Biochemist: This site, on a putative Se/S carrier protein-like domain-containing protein from Clostridium, mixes acids and lysines with tyrosines and aliphatic side chains. How does an antibody Fv cover the greasy parts without stranding a charge?

The target: MISVQYYIVTFINTHEAIKAESEAKKVDMKFNVIPTPTQISKSCGISLKVDEENMPKIYELIEADKIVYKNIYYKNENNEIEVIK

The starting Fv: VH: DVQLQESGPSLVKPSQTLSLTCSVTGDTDRIFLQSWIRKFPGNRLEYMGYVHYFGSLAYNPSLKSRISITRDTSKNQYYLDLNSVTTEDTATYYCANYGPRYWGQGTLVTVSA VL: DIVLTQSPATLSVTPGNSVSLSCRASQSISIFLHWYQQKSHESPRLLIKATDGLASGIPSRFSGSGSGTDFTLSINSVETEDFGMYFCQQSGSTPLTFGGGTKLEIK

Backbone model:
């Protein structure tokens, strides 16, 4: 239910971030729009916060060319952020 | 492109553990998840589960007491263990990625005394 | 679990004719329905991703449509190489599930 662990999807620019938000809403997946964490550099200041159970939908939107992302990060239970893609 | 190859025994006795390895080569940058799927005689496909980058995983509830999917990221290898098999577990086992839908050749595993 | 019901179970067709294969989900899966072809002694091959996205290397005579609970794979002018099994698979909800398949055979 509540997870201290989650994924952060980042974007090169605002256009791609807004498109990603729109596509995620169209498929009725659970996510949050968040300020990009300060530990993450060279990315648009807007990111998507996504729970693990919803990440498969993100992967499918990427595969279908609906979303273009820069990186995917994982925030673990110790508040450490690690790039995974 | 990505190539997947299943390996392991083709014959397993009832009550033993079925253990398979999936070796992944090629352009793995497009690989988000790795999964195991099996096809029973009679053409029924069953999605067994998948493993995430950090070892987080989702199992088909029908298998959750018997299945283990693990990985070795340094070797790009993914492993399936299915415990306490019966003849009903006879099937062709495939590994596949989740993002682009690449599939291995499949390996037939027969469970027989 | 989401049940995918494929119909018909077997479809006999003369090459050159067009066919449609149906996949119906027990509850909405949005666009997250995929189509695979599997011929004897081969691995499944992805045809259509996310309802209507033609996969790389797949002939344009294949197309997909639908949304929510009702999905269709269409094959325009069936060729002899198209005979085999066709499966739908959903990724809208866990666990991921497959349909029971449609066998496409020569009439």
């Amino acid at each position: 239910m509540i997870s201290v662990q989650y994924y952060i999807v980042t974007f090169i620019n605002t256009h791609e971030a807004i498109k990603a938000e729109s596509e995620a809403k169209k498929v009725d997946m659970k996510f949050n729009v968040i300020p990009t964490p300060t530990q993450i550099s060279k990315s648009c200041g807007i990111s998507l916060k996504v729970d693990e159970e919803n990440m498969p939908k993100i992967y499918e939107l990427i595969e279908a060319d609906k979303i273009v992302y820069k990186n995917i990060y994982y925030k673990n239970e110790n508040n450490e952020i690690e790039v995974i893609k | 492109d990505v190539q997947l190859q299943e390996s392991g025994p083709s014959l397993v006795k009832p009550s033993q553990t079925l253990s398979l390895t999936c070796s992944v080569t090629g352009d793995t940058d497009r690989i988000f998840l790795q999964s195991w799927i099996r096809k029973f005689p009679g053409n029924r496909l069953e999605y067994m589960g998948y493993v995430h980058y950090f070892g987080s995983l989702a199992y088909n509830p029908s298998l959750k007491s018997r299945i283990s999917i693990t990985r070795d990221t340094s070797k790009n290898q993914y492993y399936l263990d299915l415990n306490s098999v019966t003849t009903e577990d006879t099937a062709t086992y495939y590994c596949a990625n989740y993002g682009p839908r690449y599939w291995g050749q499949g390996t037939l595993v027969t469970v027989s005394a | 679990d989401i049940v995918l019901t494929q119909s018909p179970a077997t479809l006999s067709v003369t090459p050159g004719n067009s066919v449609s294969l149906s996949c119906r989900a027990s509850q909405s899966i949005s666009i997250f329905l995929h189509w695979y072809q599997q011929k004897s002694h081969e691995s499944p091959r992805l045809l259509i991703k996310a309802t209507d996205g033609l996969a790389s290397g797949i002939p344009s005579r294949f197309s997909g449509s639908g949304s929510g609970t009702d999905f269709t794979l269409s094959i325009n002018s069936v060729e002899t190489e198209d005979f085999g099994m066709y499966f739908c698979q959903q990724s809208g909800s866990t666990p991921l599930t497959f349909g029971g398949g449609t066998k496409l055979e020569i009439k």

Structural biologist: Every structure and binding effect here comes from computation rather than measurement. Numbering runs sequentially along each chain, and residues without VH or VL are the target's.

Biochemist: Take VH T28L + VH Y53I. In CDR-H1, VH T28 grazes K85; in CDR-H2, VH Y53 rests on I84.

Structural biologist: Computed binding holds about level, so the start remains the running best. VH L28 still grazes K85, VH I53 loses steady contact, and the VL G92 backbone gains a hydrogen bond to K57. The tyrosine seems dispensable.

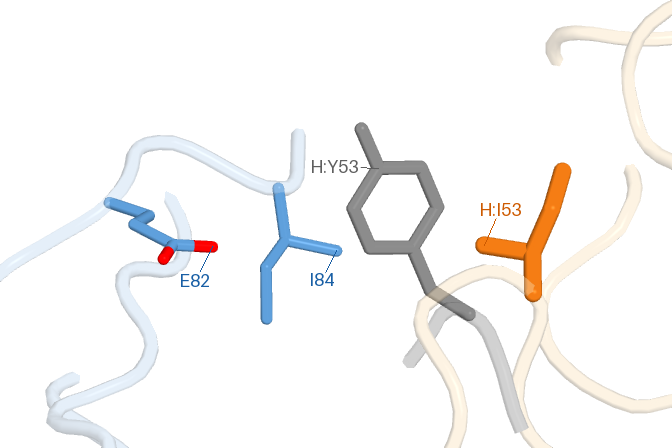
VH Y53I near E82 and I84, with the old side chain gray, the new one orange and target residues blue. These views use one predicted model apiece and draw its polar contacts as dashes; the text counts only contacts that most of the models share.

Biochemist: What about VH F32T + VH S56M? VH F32 lies against Y59, I62, Y69 and K85, while VH S56 brushes E52.

Structural biologist: Computed binding goes down, and no reliable pose emerges. Threonine may be too small for that broad patch, though the methionine could contribute.

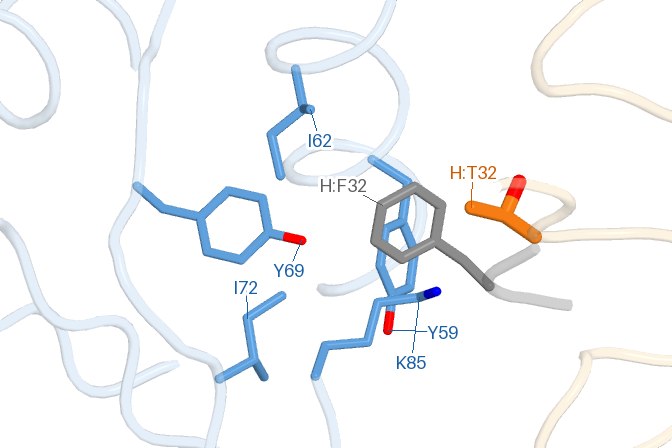
VH F32T with Y59, I62, Y69, I72 and K85.

Biochemist: Next, VH Y98S + VL F32H. In CDR-H3, VH Y98 touches P56 and hydrogen-bonds to E60; in CDR-L1, VL F32 covers V27, K57 and E60.

Structural biologist: Computed binding drops steeply, leaving the pose uncertain. Histidine may be too polar for valine and the carbon stems of the charged residues, but this mutant cannot separate the two mutations.

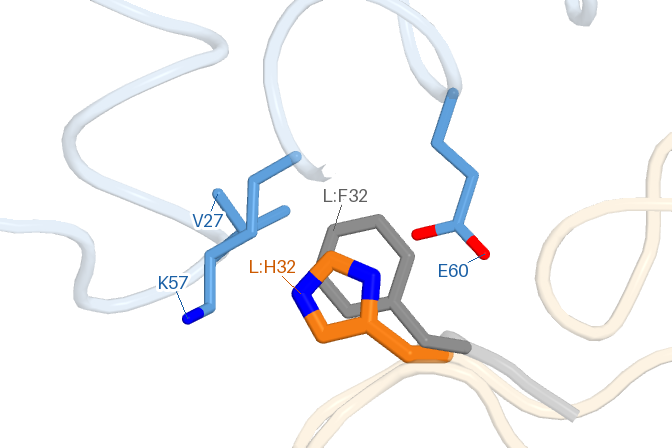
VL F32H beside V27, K57 and E60.

Biochemist: And VH Y98K + VL S30I? That is the same tyrosine, plus a CDR-L1 serine skimming K26 and V27.

Structural biologist: Computed binding hardly moves. VH K98 only grazes E63, VL I30 settles on V27, and VH R30 reaches Y69, while backbone hydrogen bonds to K85 and E63 disappear. Gains may offset losses.

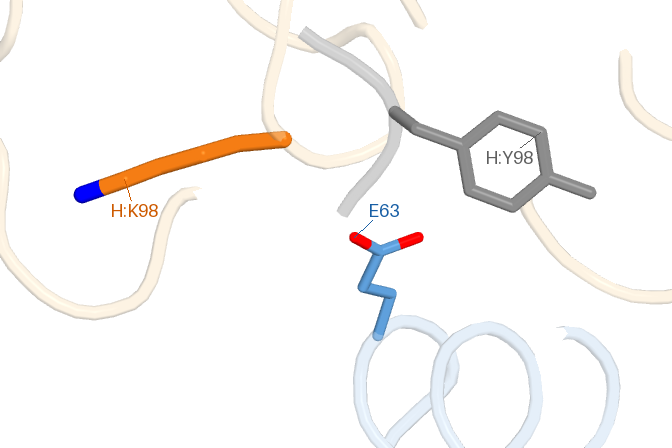
VH Y98K near E63, with the old binder laid onto the new pose.

Biochemist: Consider VH F54L + VL S91E. VH F54 sits against Y74, E82 and I84, and VL S91, in CDR-L3, hydrogen-bonds to E60.

Structural biologist: Down goes computed binding, a long way, with no dependable pose. A carboxylate facing E60 would probably be repelled, and leucine also gives up a ring.

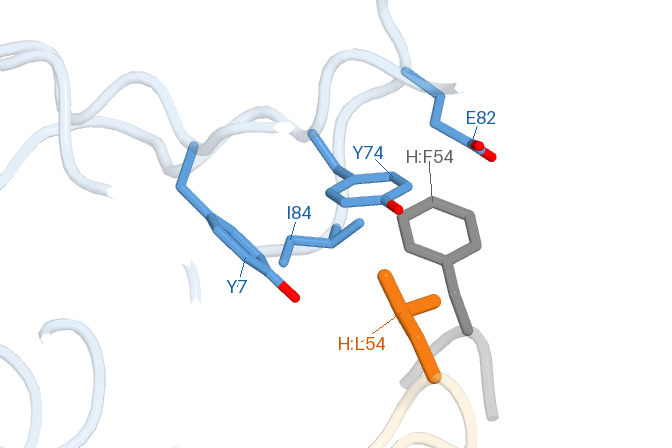
VH F54L among Y7, Y74, E82 and I84.

Biochemist: How about VH D29E + VH Y98S? VH D29 makes a backbone hydrogen bond to K85, and VH Y98 contacts P56 and E60.

Structural biologist: Computed binding is essentially unchanged. VH E29 keeps the backbone bond, and VH S98 just brushes E63. Since serine is tolerated here, VL F32H becomes the likelier cause of the earlier drop.

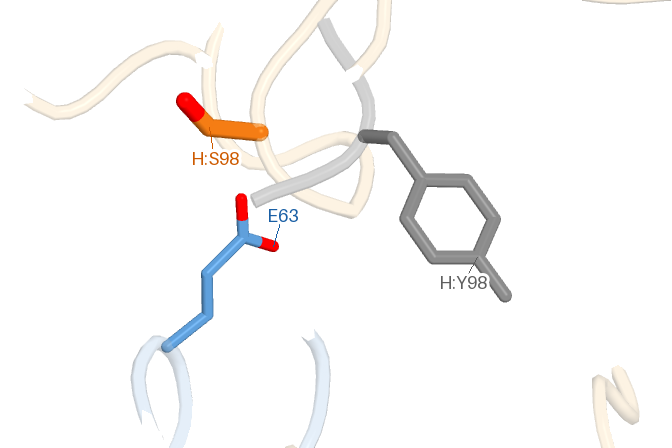
VH Y98S near E63, with the old binder overlaid on the new pose.

Biochemist: Now VH S56N + VL A50K. The serine lightly touches E52, and the CDR-L2 alanine grazes A64.

Structural biologist: Computed binding falls sharply, and the placement is unreliable. A long lysine might crowd the helix near K57 and K66, though the asparagine isn't cleared.

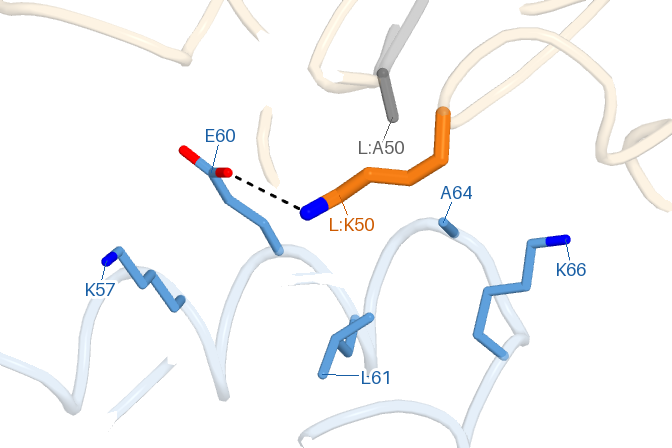
VL A50K with K57, E60, L61, A64 and K66.

Biochemist: What of VH G99T + VL G53V? The CDR-H3 glycine scarcely reaches E63, and the CDR-L2 glycine has no steady partner.

Structural biologist: Computed binding goes up by a large margin, making this the running best. VH T99 packs against E60 and VL V53 against A64, while VH L33 gains P56 and VL I31 gains K66. Small branched side chains plausibly fill gaps and stiffen the loops, but neither earns the credit alone.

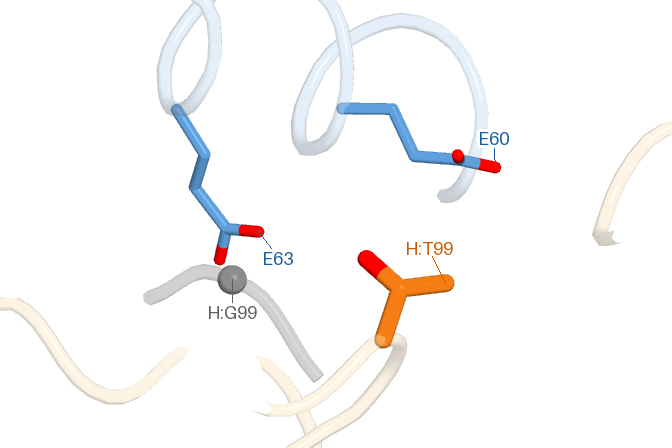
VH G99T by E60 and E63, with the old binder laid onto the new pose.

Biochemist: On that background, VH R30S + VH F32E? The arginine skims K85, and the phenylalanine contacts Y59, Y69 and K85.

Structural biologist: Computed binding goes down. VH S30 still skims K85. VH E32 touches Y59 and forms a salt bridge with K85, but leaves Y69, and the framework's VL K49 loses its bridge to E63. An exposed ion pair may not repay the lost aromatic packing.

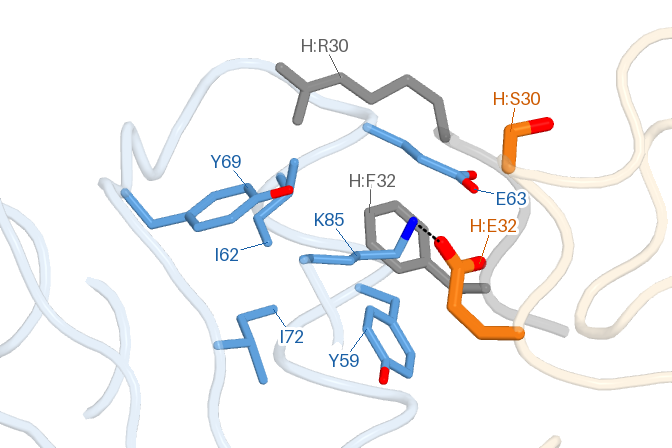
VH F32E + VH R30S with Y59, I62, E63, Y69, I72 and K85.

Biochemist: Then VL S30K + VL T51I. The serine brushes K26 and V27; the CDR-L2 threonine has no stable target contact.

Structural biologist: There is a large fall in computed binding. VL K30 lies on V27 and forms a salt bridge with D28, VL I51 finds no partner, and VL I31 leaves K66. These contacts don't explain so big a loss.

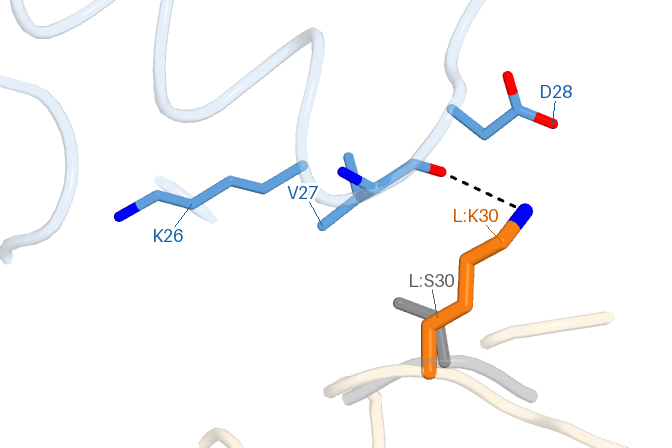
VL S30K near K26, V27 and D28.

Biochemist: And VH T99P + VL F32N? The threonine rests on E60, the phenylalanine on V27, K57 and E60.

Structural biologist: Computed binding declines. VH P99 touches Y59, E60 and E63, while VH H52 lets go of Y59. VL N32 touches K57 and hydrogen-bonds to the V27 backbone, probably a poor substitute for the ring, although proline may also distort its loop.

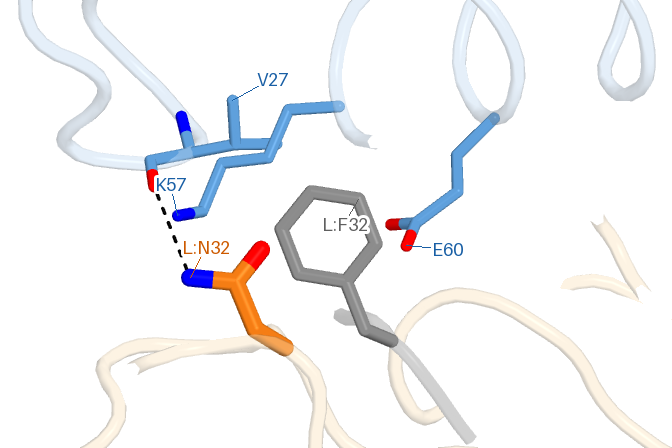
VL F32N beside V27, K57 and E60.

Biochemist: What happens with VH Y50S + VH F54L? In CDR-H2, the tyrosine grazes P56, and the phenylalanine meets Y74, E82 and I84.

Structural biologist: This mutant sends computed binding down. VH S50 has no steady contact, and VH L54 packs against Y7, Y74 and I84 but not E82. VH L33 loses P56, and VH H52 its hydrogen bond to Y7. The rings may support their neighbors too.

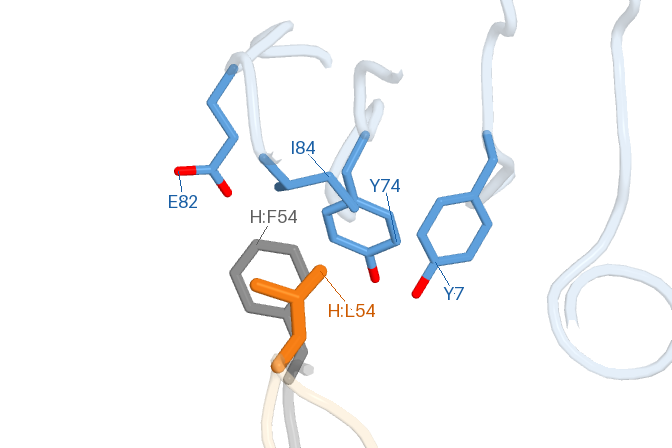
VH F54L with Y7, Y74, E82 and I84.

Biochemist: Next is VH Y50K + VL F32Y, replacing the light touch on P56 and the ring over V27, K57 and E60.

Structural biologist: Computed binding plunges, without a trustworthy pose. The extra hydroxyl may not fit, or the lysine may be buried without a partner.

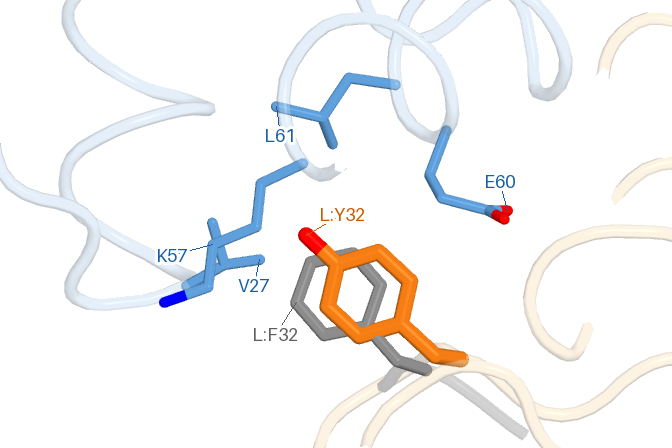
VL F32Y near V27, K57, E60 and L61.

Biochemist: And VH F32Y + VL F32S? The VH ring contacts Y59, Y69 and K85; the VL ring, V27, K57 and E60.

Structural biologist: Computed binding goes far down, and the pose is unresolved. Every replacement of VL F32 adds polarity and accompanies a loss, suggesting a need for a nonpolar face, though each comes with a second mutation.

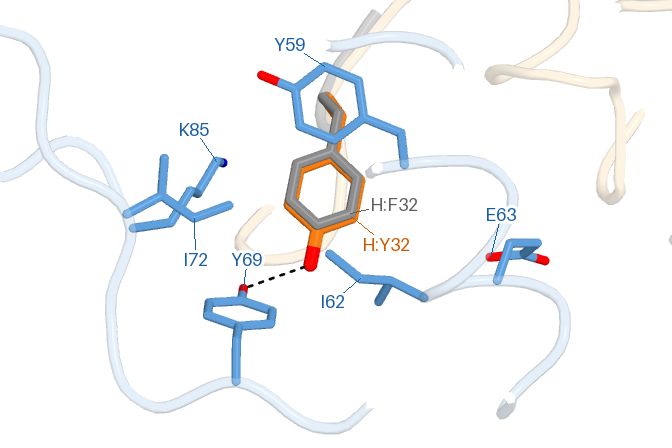
VH F32Y among Y59, I62, E63, Y69, I72 and K85.

Biochemist: What about VH I31R + VL S30K? The CDR-H1 isoleucine makes a backbone hydrogen bond to K85, and the serine skims K26 and V27.

Structural biologist: Computed binding goes up, giving a new running best. The pose shifts: VH R31 packs against Y59 and K85, despite the like charge, and hydrogen-bonds to Y69, as VH F32 leaves Y59 and K85. VH D29 now forms a salt bridge with K85, perhaps easing the repulsion, and VH R30 reaches V83 and I84. VL K30 again pairs with D28, which casts suspicion on VL T51I for the earlier fall.

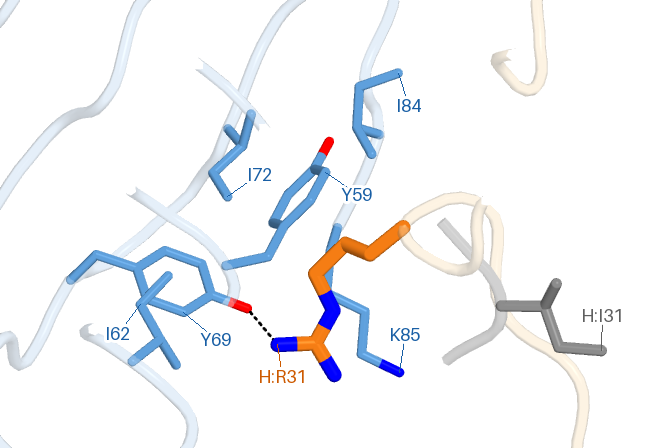
VH I31R with Y59, I62, Y69, I72, I84 and K85, the old binder laid onto the new pose.

Biochemist: Which design is best overall?

Structural biologist: That one, carrying VH I31R + VH G99T + VL S30K + VL G53V. Its predicted binding is far above the start's, with a confidently modelled interface.

Its sequence: VH: DVQLQESGPSLVKPSQTLSLTCSVTGDTDRRFLQSWIRKFPGNRLEYMGYVHYFGSLAYNPSLKSRISITRDTSKNQYYLDLNSVTTEDTATYYCANYTPRYWGQGTLVTVSA VL: DIVLTQSPATLSVTPGNSVSLSCRASQSIKIFLHWYQQKSHESPRLLIKATDVLASGIPSRFSGSGSGTDFTLSINSVETEDFGMYFCQQSGSTPLTFGGGTKLEIK

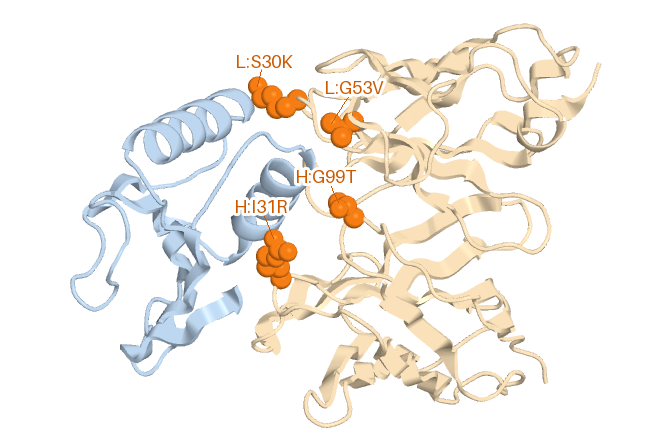
The final complex, target pale blue and binder pale orange, with side chains that differ from the start as orange spheres.

Biochemist: So what does this target want?

Structural biologist: The predictions favor nonpolar cover: phenylalanine at VL 32 over V27, K57 and E60, phenylalanine at VH 54 against Y74 and I84, and VH L33 and VH Y50 around P56. They favor small branched residues over glycine at VH 99 and VL 53, taken together. E60 takes neutral hydrogen bonds from VL H34 and VL S91, and VH R31 offers one to Y69. Charges pair up around the edge: VH D29 with K85, VH R101 with E63, and VL K30 with D28. VH 53 and VH 98 look more forgiving.

With the caution that mutations always come in pairs, the predictions argue against polar replacements for either F32, an acid facing E60, lysine at VH 50 or VL 50, and isoleucine at VL 51.